The target was the putative arsenate reductase from Neisseria gonorrhoeae.

Target sequence: MSEIKIFHNPRCSKSRAAVSLLEERGIAAEAVKYLDTPPDLSELKDIFNKLGLESARGMMRVKDDLYKELGLDNPDLDNDALLRAIADHPALLERPIVLGKR

Starting minibinder sequence: GPTEDFLANGDESKGRARLAVTFKDGALLSFYFKNGVVEIEKAANVKDEELANRFIDFLKEKLKNESDPIKAFIDLFEIADEFLAQQ

This is the structural model for those sequences.
Amino acid sequence: MSEIKIFHNPRCSKSRAAVSLLEERGIAAEAVKYLDTPPDLSELKDIFNKLGLESARGMMRVKDDLYKELGLDNPDLDNDALLRAIADHPALLERPIVLGKR
Amino acid sequence: GPTEDFLANGDESKGRARLAVTFKDGALLSFYFKNGVVEIEKAANVKDEELANRFIDFLKEKLKNESDPIKAFIDLFEIADEFLAQQ
């Protein structure tokens, strides 16, 4: 049986829709309100690897003012620097993210 | 078991869902889905190409009539689980 974790922002309509569908389907999921309980660097690296991303920007809200204000479009920043930025500023995390295991 | 992950694409103009699956042998396949179309994004450490191709075909068939990206997002977990149970 798969174990499901969803990184969730209740203020985001797409995030709420994903949670609602999991509930409708009877799929038990651990909902992590990542703005309240931010993932640390280790967990962010785990997400990055599980998503198979080449750049941590693929799990970031790159169009937000915060991203621009922090200068995160700088091409010299490596993935560790980008993931640390998410750890320091959880609002940067793209959502929803759902992880499952069998 | 396999890890199934969804990510809203950082390129908001494309409005797509993403699935990444890790197989027991360490292969990773990632796809994205938009308007009934499944596209391979990445295939890493693939040792059994026939198995990978069968999964891709299974996923495409199951999603061909789905247009709602949120519903497709949740369906992907069920589809992957069903495929793996048949192997």

All structures and binding outcomes described here were computed, and none was tested by experiment.

## Design 1: Glu78Asp

In the starting binder, which served as the first template, Glu78 on helix 2 formed a salt bridge with target Arg25. The Glu78Asp variant was predicted to perform on par with the template and was not kept. The shorter acid made no stable contact with the target, and the binder shifted position. New contacts along binder strand 1 may have offset those lost from helix 2.

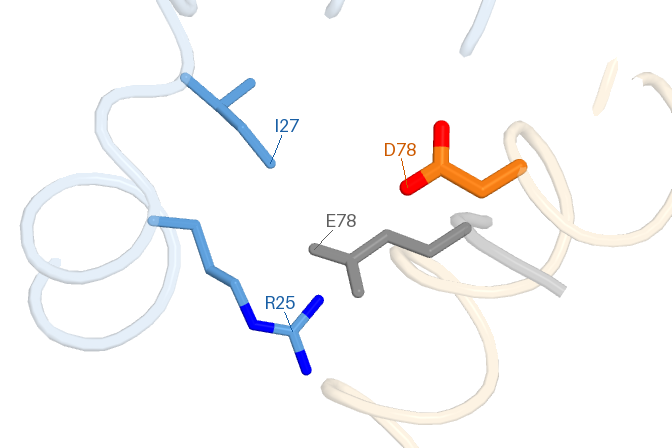
Glu78Asp beside target Arg25 and Ile27, with the old side chain in gray, the new one in orange and target residues in blue. The close-ups each come from a single predicted structure, whose polar contacts are dashed; some don't hold up in repeat predictions, and the text doesn't count them.

## Design 2: Leu7Ala and Gly10Tyr

Both replacements lay on strand 1, where Leu7 rested against target Leu51 and Gly10 grazed target Glu94. Together they amounted to a large gain for predicted binding, and this design became the template. Ala7 contacted target Lys50 and Leu51, while Tyr10 only skimmed target Gly58, Glu94 and Pro96. Binder Thr3, Phe6 and Asn9 also gained contacts, suggesting that the strand sat more closely, although this comparison could not separate the two replacements.

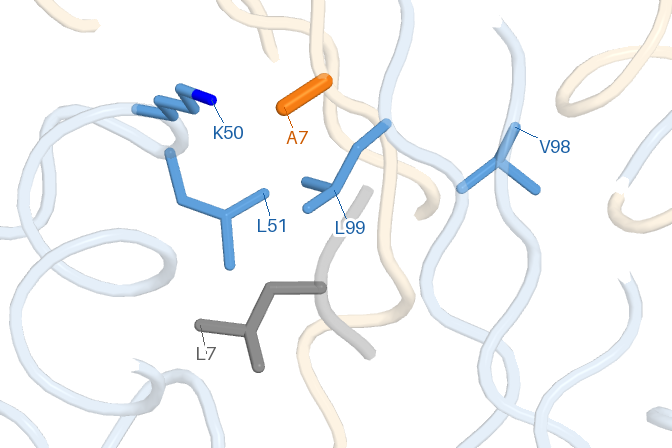
Leu7Ala near target Lys50, Leu51, Val98 and Leu99, with the old binder superimposed on the new pose.

## Design 3: Ile70Val

Ile70 on helix 2 lay against target Lys14, Ala17 and Ala18. For Ile70Val, the predicted outcome was essentially unchanged affinity, and the template stayed. Valine lost Ala18 but held the other contacts, so the smaller branched side chain apparently covered this target helix adequately.

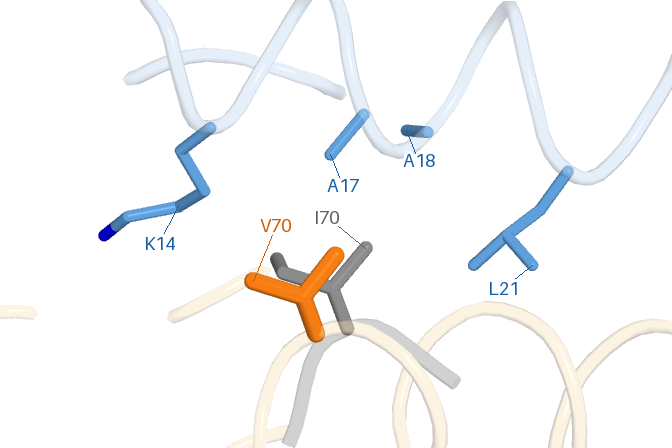
Ile70Val facing target Lys14, Ala17, Ala18 and Leu21.

## Design 4: Asp81Trp

Asp81 on helix 2 made a hydrogen bond to target Ser2 and a salt bridge to target Arg102. The Asp81Trp variant was modelled as binding about as well as the template and was set aside. Tryptophan spread over target Glu3, Ile4 and Gly100 through Arg102, with a backbone hydrogen bond to Arg102. The broader packing may only have repaid the loss of the acid's polar interactions.

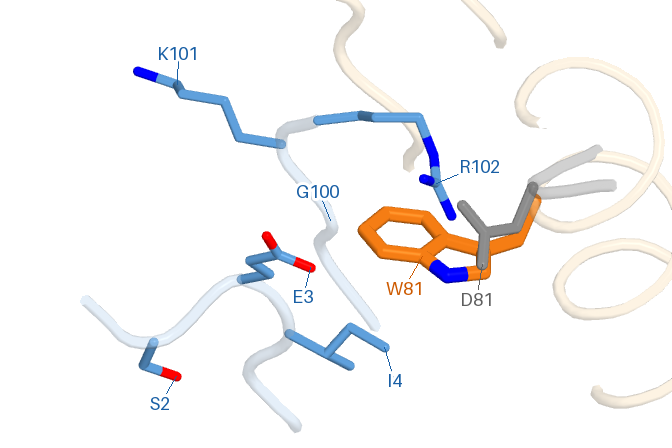
Asp81Trp among target Ser2, Glu3, Ile4, Gly100, Lys101 and Arg102.

## Design 5: Tyr10Gly

Tyr10Gly removed the strand 1 ring that skimmed target Gly58, Glu94 and Pro96, leaving binder Ala7 in place. This was a loss for predicted binding, so the template kept tyrosine, which had evidently contributed to the gain in design 2. Glycine grazed the same residues, so local contacts did not explain the difference. Elsewhere, contacts were rearranged, and binder Arg18 lost its hydrogen bond to the backbone of target Leu51.

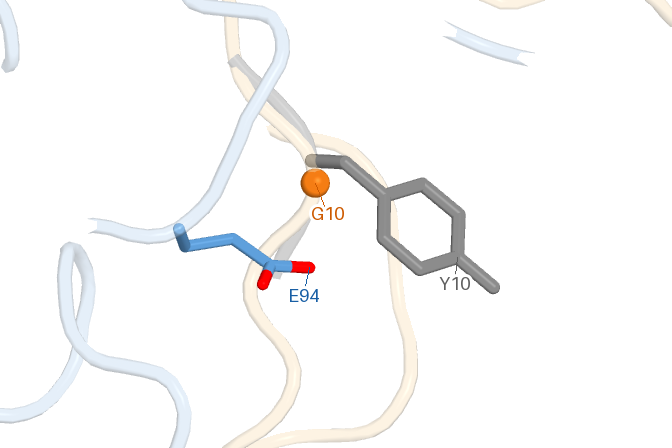
Tyr10Gly near target Glu94.

## Design 6: Asp11Glu

Asp11 on strand 1 scarcely reached target Gly58. For Asp11Glu, the prediction was a gain of affinity, and the design became the template. Glutamate settled against Gly58, and the neighbouring binder Glu12 formed a salt bridge with target Lys14. The extra methylene group probably supplied useful reach while preserving the charge.

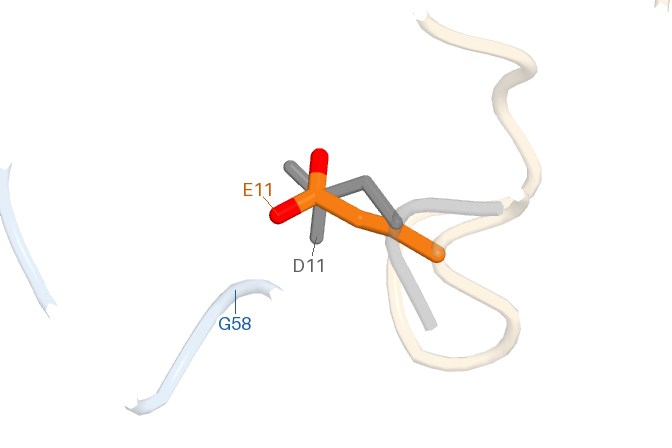
Asp11Glu beside target Gly58.

## Design 7: Ala8Trp

Ala8 on strand 1 shared a backbone hydrogen bond with target Val98. Against the target, the Ala8Trp variant was predicted to match the template, and it was not adopted. Tryptophan preserved that bond and added packing against target Pro96 and Val98. Losses elsewhere, including the bridge from binder Glu12 to target Lys14, may have cancelled any benefit.

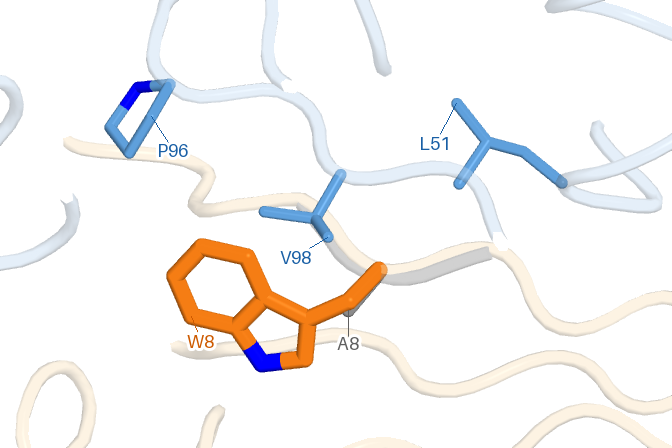
Ala8Trp with target Leu51, Pro96 and Val98.

## Design 8: Thr3Val, Glu41Gln and Ile70Val

Thr3, in the binder's opening loop, touched target Lys101 and Arg102. Glu41 on strand 4 had no consistent partner, and Ile70 on helix 2 met target Lys14 and Ala17. The three replacements together were neutral for computed binding, and none was carried forward. Val3 only brushed target Arg102, Gln41 hydrogen-bonded to the backbone of target Gly52, and Val70 added target Ala18 and Leu21. These gains and losses appeared to balance.

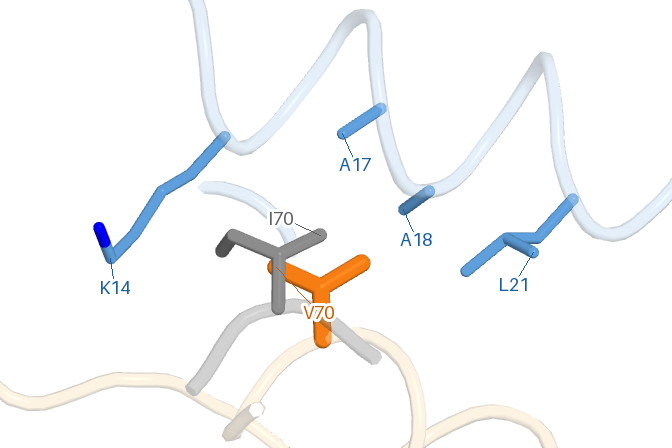
Ile70Val alongside target Lys14, Ala17, Ala18 and Leu21.

## Design 9: Phe6Asn, Ala20Asp and Leu84Asp

Phe6 on strand 1 lay against target Ser2 and Gly100 through Arg102. Ala20 on strand 2 touched target Leu51, and Leu84 on helix 2 touched target Arg102. For the combined replacements, the predicted outcome was a loss of affinity, and the template was retained.

Asn6 kept only the backbone hydrogen bond with target Gly100, Asp20 placed a charge against target Leu51, and Asp84 formed a salt bridge with target Arg102. Lost aromatic packing and an acid pressed against a hydrophobic side chain were both plausible costs, but neither was tested alone.

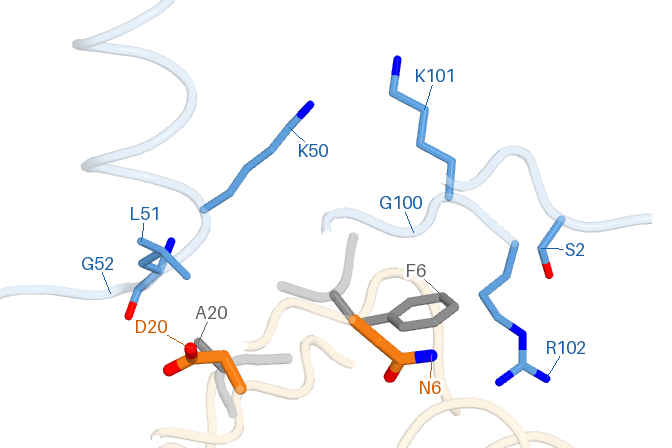
Phe6Asn and Ala20Asp with target Ser2, Lys50 through Gly52, and Gly100 through Arg102.

## Design 10: Asn9Met

Asn9 on strand 1 touched target Leu51 and hydrogen-bonded to the backbone of target Gly58. The Asn9Met variant performed level with the template in the prediction and was not kept. Methionine contacted target Leu51, Met59, Glu94 and Ile97, apparently exchanging a hydrogen bond for packing of similar value.

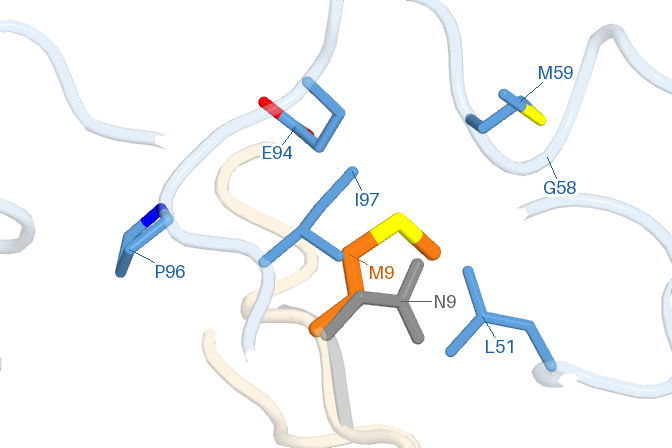
Asn9Met among target Leu51, Gly58, Met59, Glu94, Pro96 and Ile97.

## Design 11: Ile70Val and Phe77Ile

On helix 2, Ile70 contacted target Lys14 and Ala17, while Phe77 covered target Ile4, Val98 and Gly100. Replacing both made little difference to expected binding, and the template stood. Val70 kept the same partners, whereas Ile77 held only Val98. Binder Phe6 gained contact with target Ile4, perhaps compensating for the missing ring.

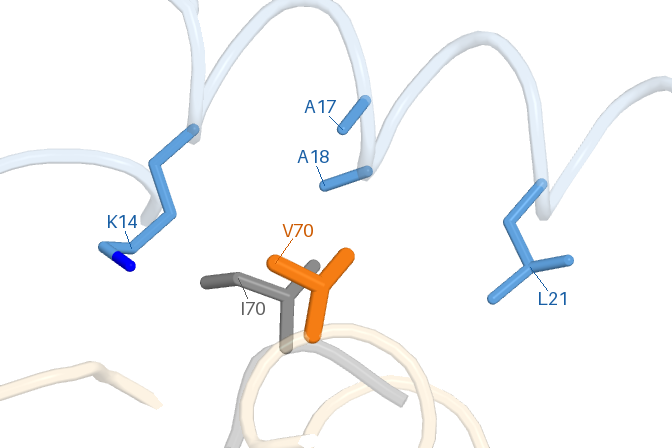
Ile70Val opposite target Lys14, Ala17, Ala18 and Leu21.

## Design 12: Lys42Tyr

Lys42 on strand 4 donated a hydrogen bond to the backbone of target Gly52 and formed a salt bridge with target Glu54. For Lys42Tyr, the prediction was a probable loss of affinity, so lysine stayed. Tyrosine rested against both residues but made neither polar interaction, suggesting that this target loop suited a flexible, positively charged donor.

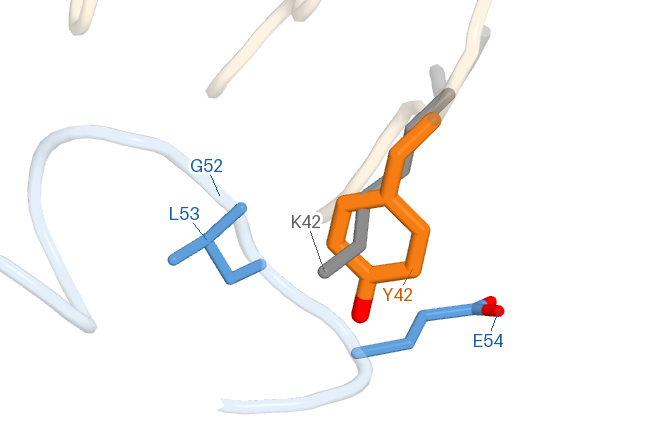
Lys42Tyr beside target Gly52, Leu53 and Glu54.

## Design 13: Thr3Val, Phe77Ile and Leu84Asp

Thr3 in the opening loop touched target Lys101 and Arg102. On helix 2, Phe77 met target Ile4, Val98 and Gly100, and Leu84 met target Arg102. The triple variant was predicted to perform slightly better than the template and took its place.

Val3 contacted target Arg102, Ile77 fitted against target Ile4, Ile27 and Val98, and Asp84 added a salt bridge to its contact with Arg102. Charge pairing and aliphatic packing may both have helped. Each replacement had appeared earlier in a combination with no predicted gain, and none could be credited individually.

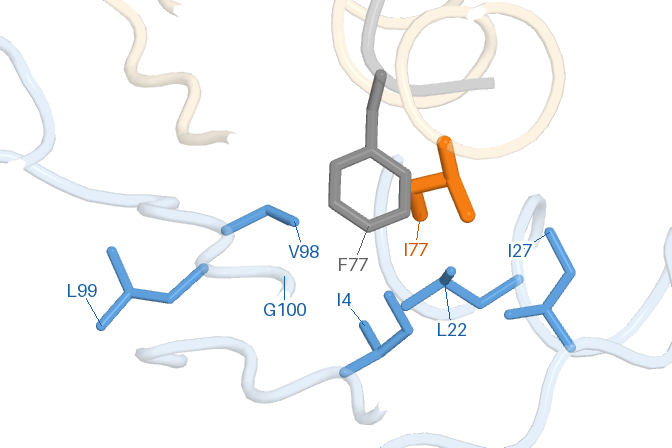
Phe77Ile with target Ile4, Leu22, Ile27, Val98, Leu99 and Gly100.

## Design 14: Ser13Arg

Ser13, in the loop after strand 1, touched target Lys63. Ser13Arg was neutral for modelled binding and was not adopted. Arginine kept that contact and found no acidic partner, which may be why its length and charge added nothing.

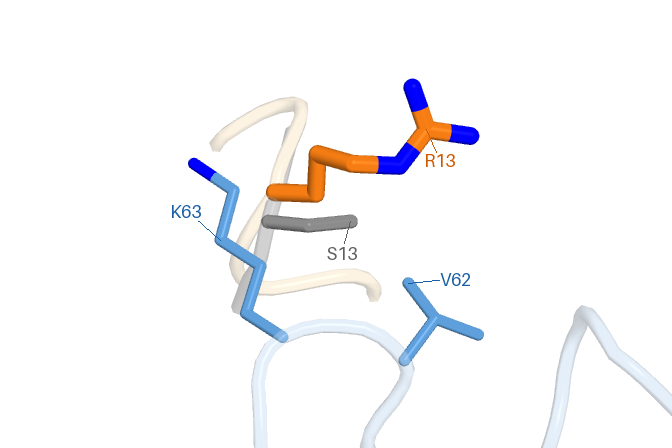
Ser13Arg near target Val62 and Lys63.

## Design 15: Ser13Asp

Ser13Asp put the opposite charge at the same loop position beside target Lys63. The predicted outcome was no appreciable change in affinity, and serine remained. Aspartate touched target Val62 and Lys63 without forming a salt bridge. Since either charge was tolerated, this side chain probably contributed little.

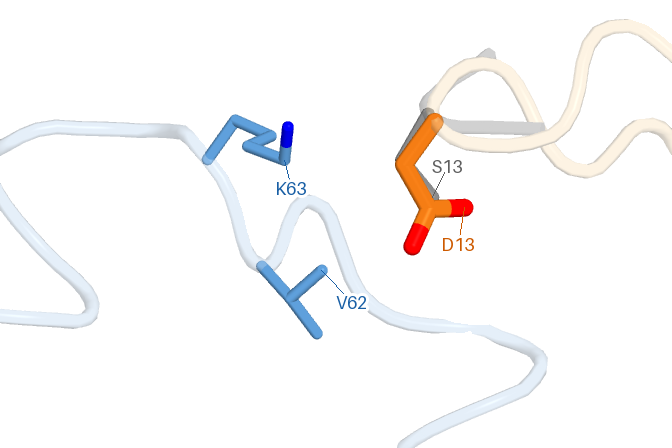
Ser13Asp near target Val62 and Lys63.

## Design 16: Tyr10Gly, Ile74Val and Glu78Asp

In this template, Tyr10 on strand 1 rested against target Lys14. On helix 2, Ile74 contacted target Ala18, Leu21, Leu22 and Arg25, while Glu78 paired with target Arg25 and touched target Ile27. The variant was computed to perform on par with the template and was not retained.

Gly10 made only glancing contacts, Val74 lost Ala18, and Asp78 lost Ile27 but preserved the salt bridge. The shorter helix residues seemed to do most of the same work. Tyr10Gly had lowered predicted binding in design 5, so its effect either depended on the surrounding sequence or was masked here.

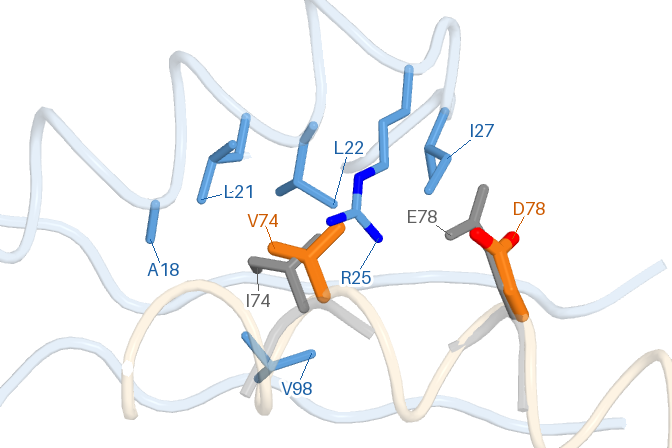
Ile74Val and Glu78Asp with target Ala18, Leu21, Leu22, Arg25, Ile27 and Val98.

## Design 17: Asp5Phe, Tyr10Gly and Lys42Arg

On strand 1, Asp5 grazed target Lys50, Gly100 and Lys101, and Tyr10 touched target Lys14. Lys42 on strand 4 engaged target Gly52 and Glu54. The combination left predicted binding about where it was, and the template was unchanged. Phe5 lay against target Lys50 and Lys101, Gly10 lost Lys14, and Arg42 kept the hydrogen bond to Gly52 but not the salt bridge to Glu54. The new aromatic packing may have offset these losses.

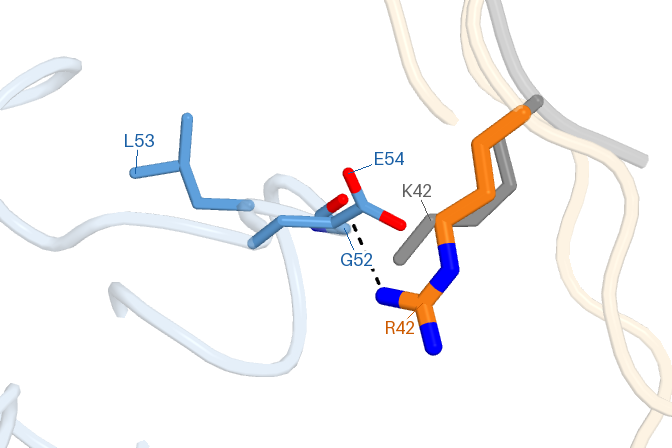
Lys42Arg beside target Gly52, Leu53 and Glu54.

## Design 18: Phe73Met

Phe73 on helix 2 covered target Pro96, Ile97 and Val98. For Phe73Met, the predicted outcome was a gain of affinity, and the design became the template. Methionine touched only Pro96, so its own contacts did not explain the gain. Binder Arg18 moved its hydrogen bond from the backbone of target Leu51 to that of target Gly58 and now lay against Leu51. The more flexible methionine may have let the wider interface settle.

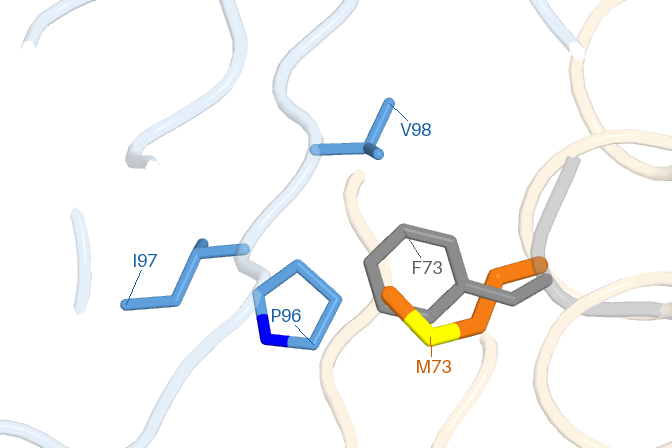
Phe73Met beside target Pro96, Ile97 and Val98.

## Overall comparison

Design 18 ranked highest, with predicted binding far better than that of the starting binder and a confidently modelled interface. It carried Thr3Val, Leu7Ala, Gly10Tyr, Asp11Glu, Phe73Met, Phe77Ile and Leu84Asp.

Final sequence: GPVEDFAANYEESKGRARLAVTFKDGALLSFYFKNGVVEIEKAANVKDEELANRFIDFLKEKLKNESDPIKAMIDLIEIADEFDAQQ

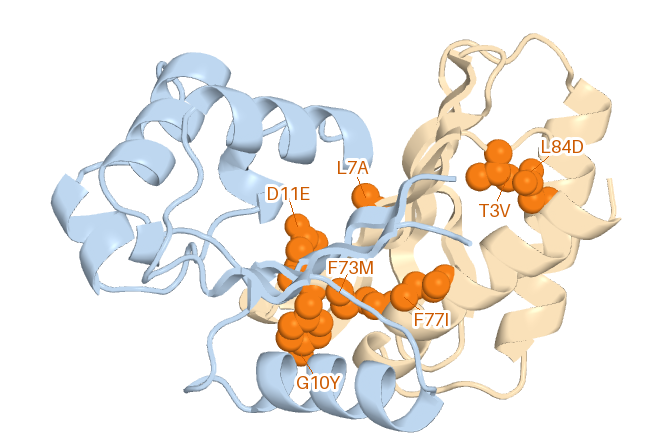
The whole final complex, with the target in pale blue, the binder in pale orange and side chains that differ from the start as orange spheres.

## What the predictions favored

The predictions favored an interface carried by binder strand 1 and helix 2. The backbone at binder positions 4, 6 and 8 paired with target Arg102, Gly100 and Val98. The preferred strand had an aromatic ring at 6, a small residue at 7 and glutamate at 11, while tyrosine at 10 helped in at least one setting. On neighbouring strands, Ala20 faced target Leu51, and a positively charged donor at 42 reached the target's Gly52 loop.

On helix 2, the predictions favored branched aliphatic residues at 70, 74 and 77, and methionine over phenylalanine at 73. Acids flanked this hydrophobic face, with positions 75 and 78 pairing with target Arg25, and 81 and 84 with target Arg102.

The predictions argued against combining loss of the ring at binder position 6 with an acid at 20, against Tyr10Gly on its own, and probably against tyrosine at 42. Larger side chains at 8, 9 and 81 touched more of the target without improving predicted affinity, and neither charge helped at 13.